# Redesigning a minibinder for a DUF5619 domain

The starting design is an 86-residue minibinder that lays three β-strands against the strands and neighbouring loops of its target, a DUF5619 domain-containing protein from an unclassified Cellulosilyticum.

Target sequence: MIDKEMFELIKSVEPGANIEIDIKALDGLITLIGKYKGGLQQEGFYNPKSGGWSCYESEGWEPCYEFYFQEEGKRKIYIMQIGWKVEAIRIIK

Starting binder: GKIRILFIRIPVFDLDEEDVMIVVRVRYEEDGKRREATASIEVPKSKERKIRRIIREIRRRVYELAEEGRISEESLQELLEEVVSQ

This is the structural model for those sequences.
Amino acid sequence: MIDKEMFELIKSVEPGANIEIDIKALDGLITLIGKYKGGLQQEGFYNPKSGGWSCYESEGWEPCYEFYFQEEGKRKIYIMQIGWKVEAIRIIK
Amino acid sequence: GKIRILFIRIPVFDLDEEDVMIVVRVRYEEDGKRREATASIEVPKSKERKIRRIIREIRRRVYELAEEGRISEESLQELLEEVVSQ
Repeated sequence: MIDKEMFELIKSVEPGANIEIDIKALDGLITLIGKYKGGLQQEGFYNPKSGGWSCYESEGWEPCYEFYFQEEGKRKIYIMQIGWKVEAIRIIK
Repeated sequence: GKIRILFIRIPVFDLDEEDVMIVVRVRYEEDGKRREATASIEVPKSKERKIRRIIREIRRRVYELAEEGRISEESLQELLEEVVSQ
């Protein structure tokens, strides 16, 4: 999915809803199931080629959209970056 | 290194009937490089009235760590444990 599609999808989701996400890990994509914890916001911009972050917009950089996520069976809450880390989002029951 | 705070975010989340979770997220610049450190701690809902004071104290201590050049995930975790235990 492209970043804007993921952002618009998750924007419609209530905090506490169950979601499935595909994330980039060192050894490839992994799928996590858990709860969307809200806090969706843009925190600056990132470079899709390098993952670099900036508070300033620049040509070729993308909005850095982030949200909070709690993996099923875990108590920790993680910050998830759309695009750089999260490659797909699916709403589940 | 010399640290300049870019922002501090301290959201609070419901965990269950008994606890909330405070997450501290700090973005900062150290020696010209942008970095981020994150830590979290569970807080009993019986202390929920004190949450605003806890958040204020966490923010103050993050600035102290920055002045000392000591921001890391480990130092943030220690800070959280100290503030919440008070």

All the structures and binding effects here come from a prediction model, not from laboratory tests.

At one end of the interface, the binder's L6, F7, R27 and R34 gather around the target's W53. Nearby, binder R9 forms a salt bridge with target E43, while R25 and R27 pair with target E66. Further along, the binder's P11, F13 and M21 cover the target's Y68 and I77. At the far end, binder D16, D19 and E42 surround target R75.

## 1. P11A + S40Q

The predicted verdict on P11A + S40Q is an improved binder.

On strand 1, A11 only brushes the target's Y68, where proline rested against it. On strand 3, serine had no lasting contact, but the longer Q40 lies against target K76 and hydrogen-bonds to the backbone of I77. Binder V23 also settles against I77. The glutamine's reach is a plausible benefit, though either replacement could contribute. Both are carried forward.

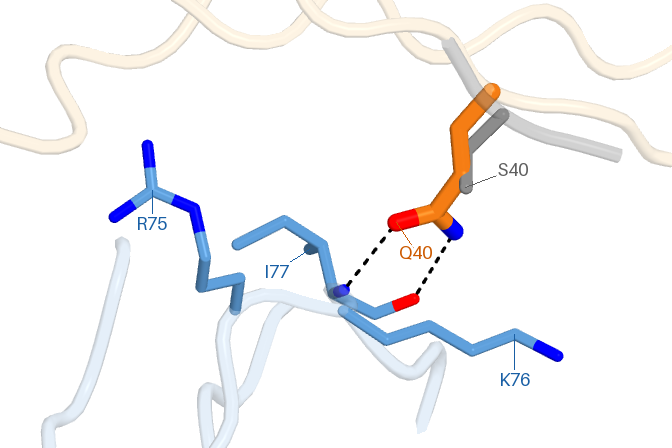
S40Q beside target R75, K76 and I77, with the old side chain in gray, the new one in orange and target residues in blue. Throughout, dashed lines are the polar contacts of just the one model drawn; the text follows the consensus of the predictions, so the two can differ.

## 2. G1S + M21L

Once G1S + M21L is made, the binder is predicted to grip more loosely than the best design so far.

Position 1, in a loop, makes no stable contact as glycine or serine. On strand 2, leucine keeps methionine's contact with target I77 and adds K76. These contacts do not explain the decline, and the pair is dropped.

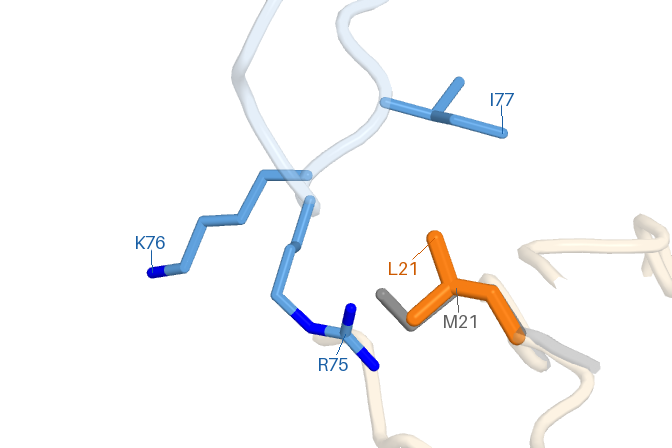
M21L near target R75, K76 and I77.

## 3. R27M + Q40F

The sequence containing R27M + Q40F binds more loosely in the model.

Binder R27, on strand 2, lay against target W53 and paired with E66, while Q40 hydrogen-bonded to the target's backbone. Methionine has no charge for the salt bridge, and a phenylalanine side chain cannot supply that hydrogen bond. The model finds no reliable placement for this variant, so these explanations rest on chemistry alone. Neither replacement stays.

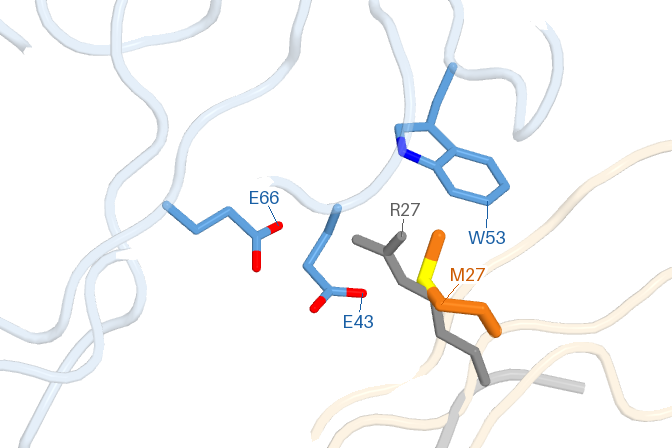
R27M with target E43, W53 and E66.

## 4. L15F + V23I

Our model estimates that L15F + V23I diminishes binding.

Binder L15, on strand 1, rested against target R75, and V23, on strand 2, against I77. Both replacements remain hydrophobic but add bulk. Crowding is possible, although the pose is too uncertain to show it. Leucine and valine remain.

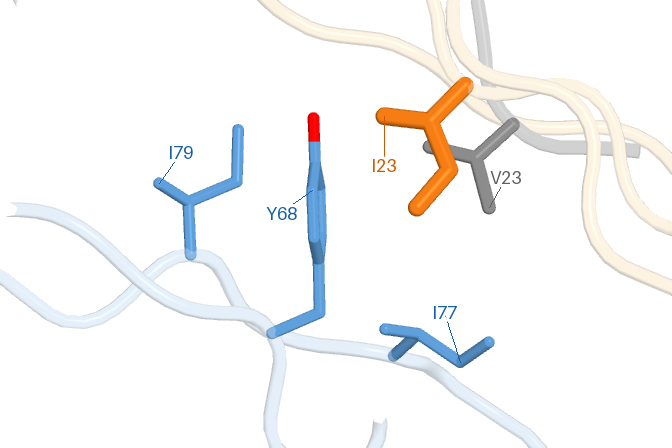
V23I among target Y68, I77 and I79.

## 5. F7R + R34P

Given F7R + R34P, the model expects greatly improved binding.

On strand 1, F7 held a nonpolar ring against the target's acidic E43. Arginine makes a salt bridge there, which looks a better chemical match. On strand 3, R34 touched target W53 and S54, whereas proline just grazes W53.

Binder L6 also gains contact with W53, and R9 now lies against E43 and hydrogen-bonds to the backbone of target G39. The gain may come from either replacement or from this wider adjustment. This becomes the best design so far.

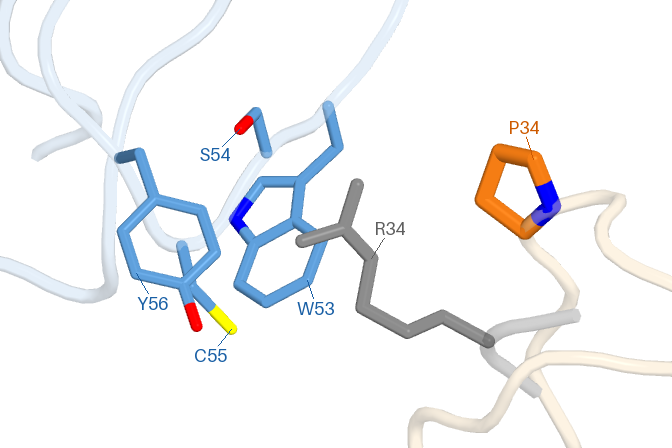
R34P beside target W53, S54, C55 and Y56.

## 6. R9N + R27D

For R9N + R27D, the computed verdict is a severely impaired binder.

R9, on strand 1, lay along the target's Q41, E43 and Y68, hydrogen-bonded to Y68 and the G39 backbone, and paired with E66. The shorter asparagine manages only a hydrogen bond to E43. D27 gives up arginine's contacts with target W53 and E66 and puts a negative charge near E43. Lost salt bridges and added repulsion probably both hurt, and the arginines stay.

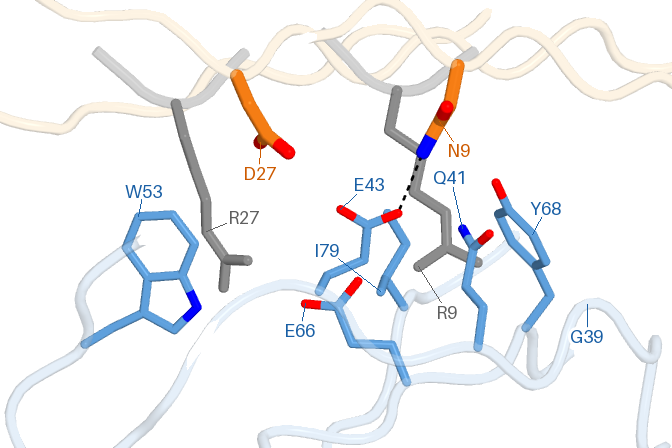
R9N and R27D with target G39, Q41, E43, W53, E66 and Y68.

## 7. D14W + Q40T

With D14W + Q40T in place, the predicted grip is much looser than that of the best design so far.

D14, on strand 1, only skimmed target K37, and tryptophan finds no lasting partner. T40 hardly reaches target K76 and I77, and the backbone hydrogen bond disappears. Binder M21 and V23 pick up target K76 and I79 respectively, but L15 leaves R75. A looser hold on this target loop may explain the drop. The variant is set aside.

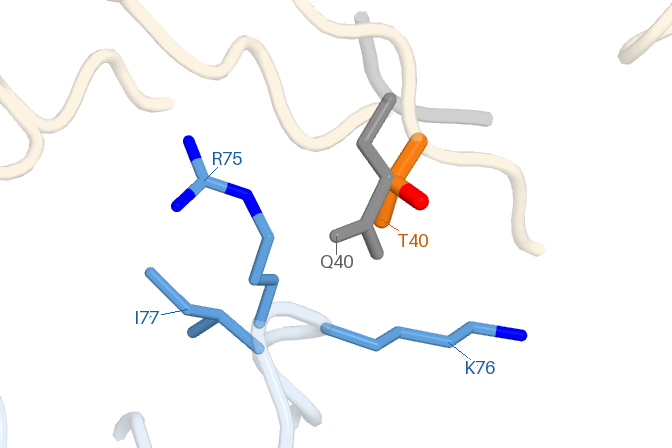
Q40T next to target R75, K76 and I77.

## 8. F13R + D16Y

The sequence carrying F13R + D16Y is predicted to bind far more loosely.

Both positions are on strand 1. F13 nestled among the target's K37, Y68 and I77, and D16 paired with R75. Arginine would bring a positive charge to a largely nonpolar spot beside a lysine, while tyrosine removes a partner charge for R75. No dependable pose emerges to check either idea, and both replacements are discarded.

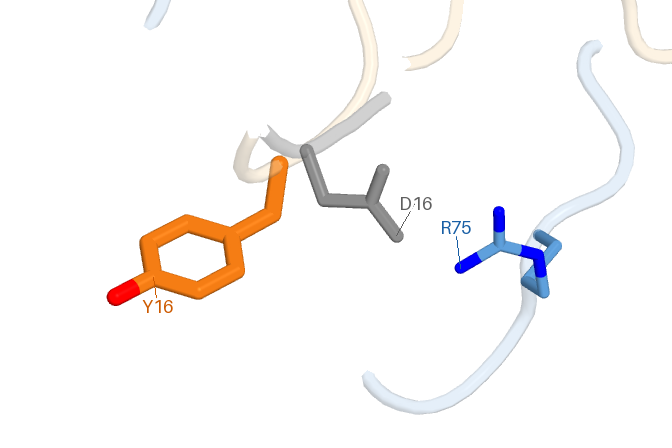
D16Y near target R75, with the variant laid onto the earlier design's pose.

## 9. R9G + Q40N

By the model's estimate, R9G + Q40N weakens binding.

Glycine at position 9 loses the whole arginine network around the target's E43, E66 and Y68. N40 preserves glutamine's contact with target K76 and its hydrogen bond to the I77 backbone, although binder L15 slips off R75. The missing arginine is the likelier cause, but it is not tested alone. The pair is not kept.

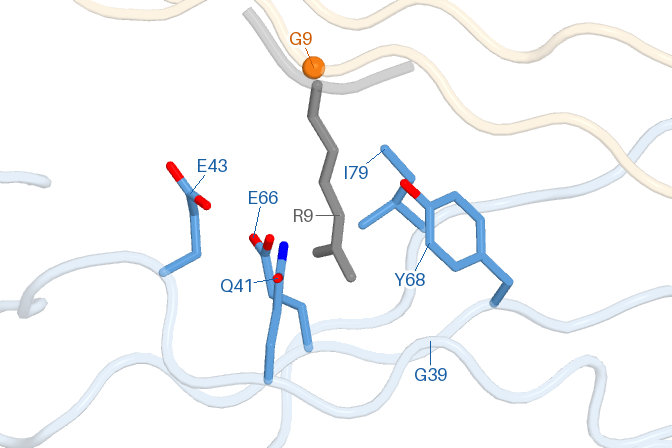
R9G with target G39, Q41, E43, E66 and Y68.

## 10. R7N + F13E

Given R7N + F13E, the model expects diminished binding.

N7 trades the salt bridge with target E43 for a hydrogen bond and touches W53. E13 still meets target Y68 and I77, but loses K37 despite their opposite charges. Binder D14 gains a backbone hydrogen bond to K37, L15 reaches I77, and V23 shifts from Y68 to I79. These additions apparently do not make up for the lost charge pair and aromatic ring, so R7 and F13 remain.

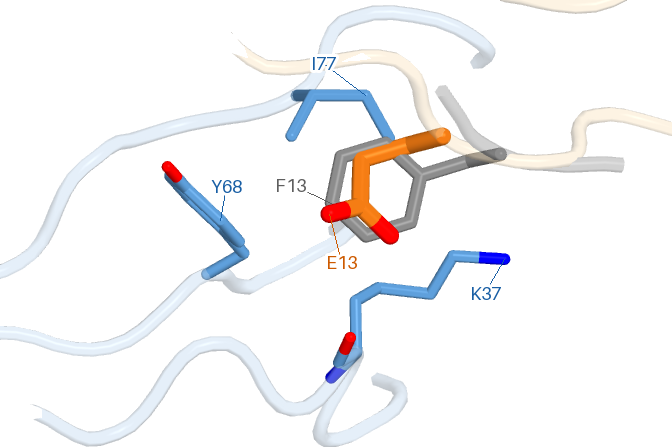
F13E among target K37, Y68 and I77.

## 11. A11P + V23A

The modelled verdict on A11P + V23A is a much poorer binder.

The restored proline touches target Y68, as alanine does by this stage. A23 loses valine's contacts with Y68 and I77, presumably because it is too short. Binder R9 also loses its contacts with target G39, E43 and E66. New hydrogen bonds, from R9 to target Q41 and from the D14 backbone to target K37, seem not to compensate. Neither replacement is carried forward.

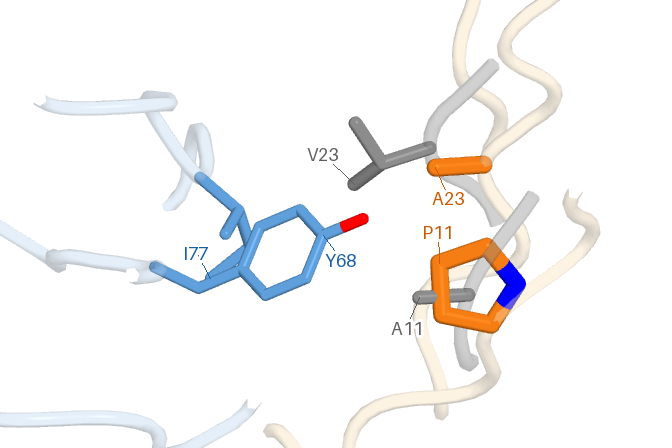
A11P and V23A beside target Y68 and I77.

## 12. F13Y + M21K

Once F13Y + M21K is made, the binder is expected to hold far more loosely than the best design so far.

Both original side chains touched the target's hydrophobic I77. Tyrosine adds a hydroxyl there, and lysine brings a positive charge close to target R75 and K76. Either could be unwelcome, but the model cannot place the variant with confidence. Both are dropped.

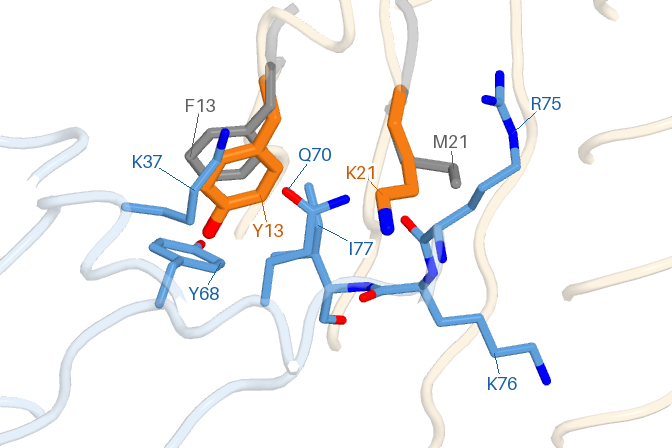
F13Y and M21K near target K37, Y68, R75, K76 and I77, with the variant laid onto the earlier design's pose.

## 13. D19Y + M21L

The sequence containing D19Y + M21L binds more tightly in the prediction.

On strand 2, Y19 gives up aspartate's salt bridge and only lightly touches target R75. L21 spans target K76 and I77, where methionine met just I77, while binder V23 loses I77. The D19 salt bridge appears dispensable, perhaps because binder D16 and E42 still pair with R75.

M21L was also part of the weaker variant 2, with a different partner and background, so leucine cannot simply take the credit. Both replacements join the best design so far.

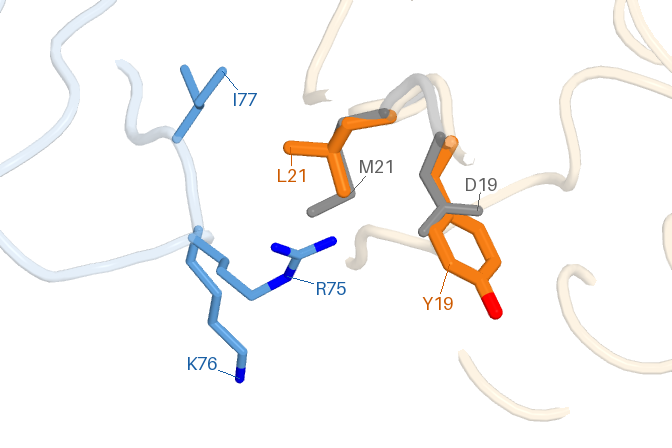
M21L and D19Y beside target R75, K76 and I77.

## 14. R9L + L21I

Our model estimates that R9L + L21I sharply reduces binding.

L9 touches target E43 but cannot reproduce arginine's hydrogen bonds or salt bridge. I21 keeps target I77 and loses K76. Elsewhere on the binder, L6 leaves W53, V23 moves from Y68 to I77, R27 pairs with E43, and E29 hydrogen-bonds to target Y56. As in the other position 9 variants, losing arginine's polar network is a likely cost. The pair is rejected.

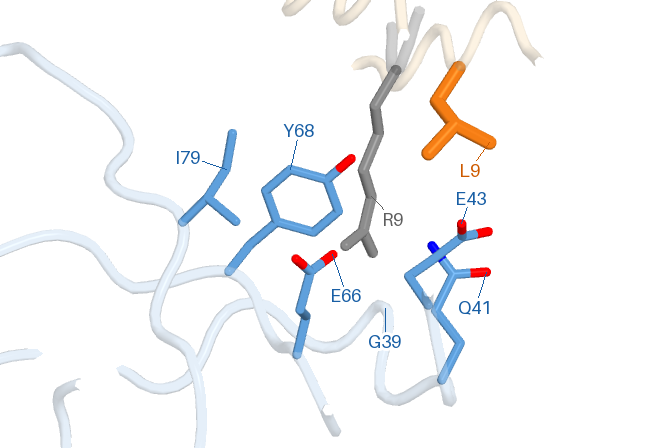
R9L with target G39, Q41, E43, E66 and Y68.

## 15. R27M + L79A

Given R27M + L79A, the model expects much weaker binding.

M27 lies against target E43 and W53, but the salt bridge to E66 is gone. Binder L6 shifts from W53 to target C55, P34 meets W53, E29 bonds to Y56, and R9 loses E43.

Binder position 79, in helix 2, makes no stable target contact before or after, though shrinking it could affect the fold. The lost charge at 27 is a plausible cause, consistent with variants 3 and 6. Neither change stays.

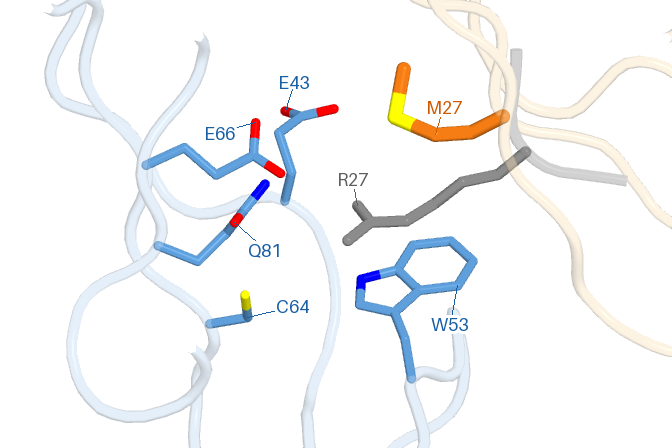
R27M among target E43, W53, C64, E66 and Q81.

## 16. L15I + D16T

For L15I + D16T, the predicted verdict is a badly impaired binder.

L15 rested against target R75, while isoleucine only grazes Q70, R75 and I77. The neutral T16 replaces a salt bridge to R75 with a faint touch. The binder seems to lose both shape and charge complementarity around this arginine, and the pair is discarded.

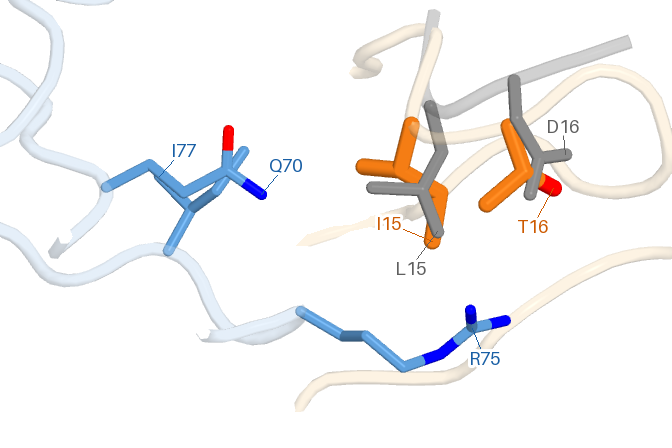
L15I and D16T near target Q70, R75 and I77.

## 17. F13L + E42D

After F13L + E42D, the computed grip is far looser than that of the best design so far.

L13 retains target Y68 and I77 but loses K37. On strand 3, the shorter D42 preserves glutamate's salt bridge to target R75. Binder L21 leaves K76 and V23 moves from Y68 to I77, while D14 and Q40 gain hydrogen bonds to K37 and the R75 backbone respectively. Leucine may fill the site less well than an aromatic ring, though E42D could share the blame. Neither is kept.

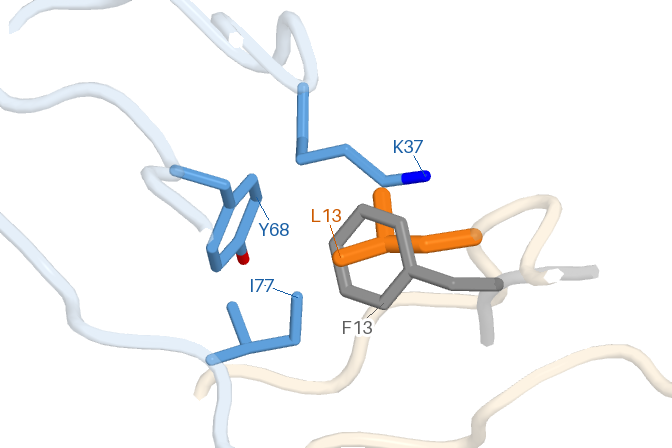
F13L among target K37, Y68 and I77.

## The resulting design

The best design overall is variant 13, which carries F7R + P11A + D19Y + M21L + R34P + S40Q. It is predicted to bind far better than the start, with a confidently modelled interface.

Final binder: GKIRILRIRIAVFDLDEEYVLIVVRVRYEEDGKPREATAQIEVPKSKERKIRRIIREIRRRVYELAEEGRISEESLQELLEEVVSQ

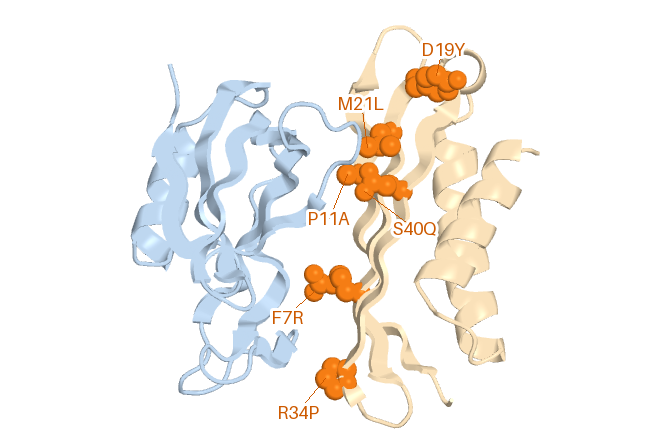
The whole final complex, with the target in pale blue, the binder in pale orange and side chains that differ from the start as orange spheres.

## What this target wants

Every variant changes two positions, so these preferences are inferred from patterns across the predictions.

Around the target's acidic E43 and E66, the predictions favor long, positive side chains: binder R7, R9 and R27, alongside the untested R25. Binder L6, R7 and R27 also cover target W53.

Over the target's Y68 and I77, they favor closely fitting nonpolar groups: phenylalanine at binder position 13 and valine at 23, accompanied by alanine at 11 and leucine at 21. Every variant replacing F13 or V23 has weaker predicted binding, even with chemically similar substitutes.

At the target's R75 to I77 loop, they favor acidic partners at binder positions 16 and 42, leucine at 15, and an amide at 40, preferably glutamine, that can bond to the backbone. The additional acid at 19 appears optional.

The predictions argue against removing the interface arginines, placing an acid near target E43, or putting charge at binder positions 13 and 21. They also caution against trusting extra contacts alone, since several variants gain new ones and still fare worse in the model.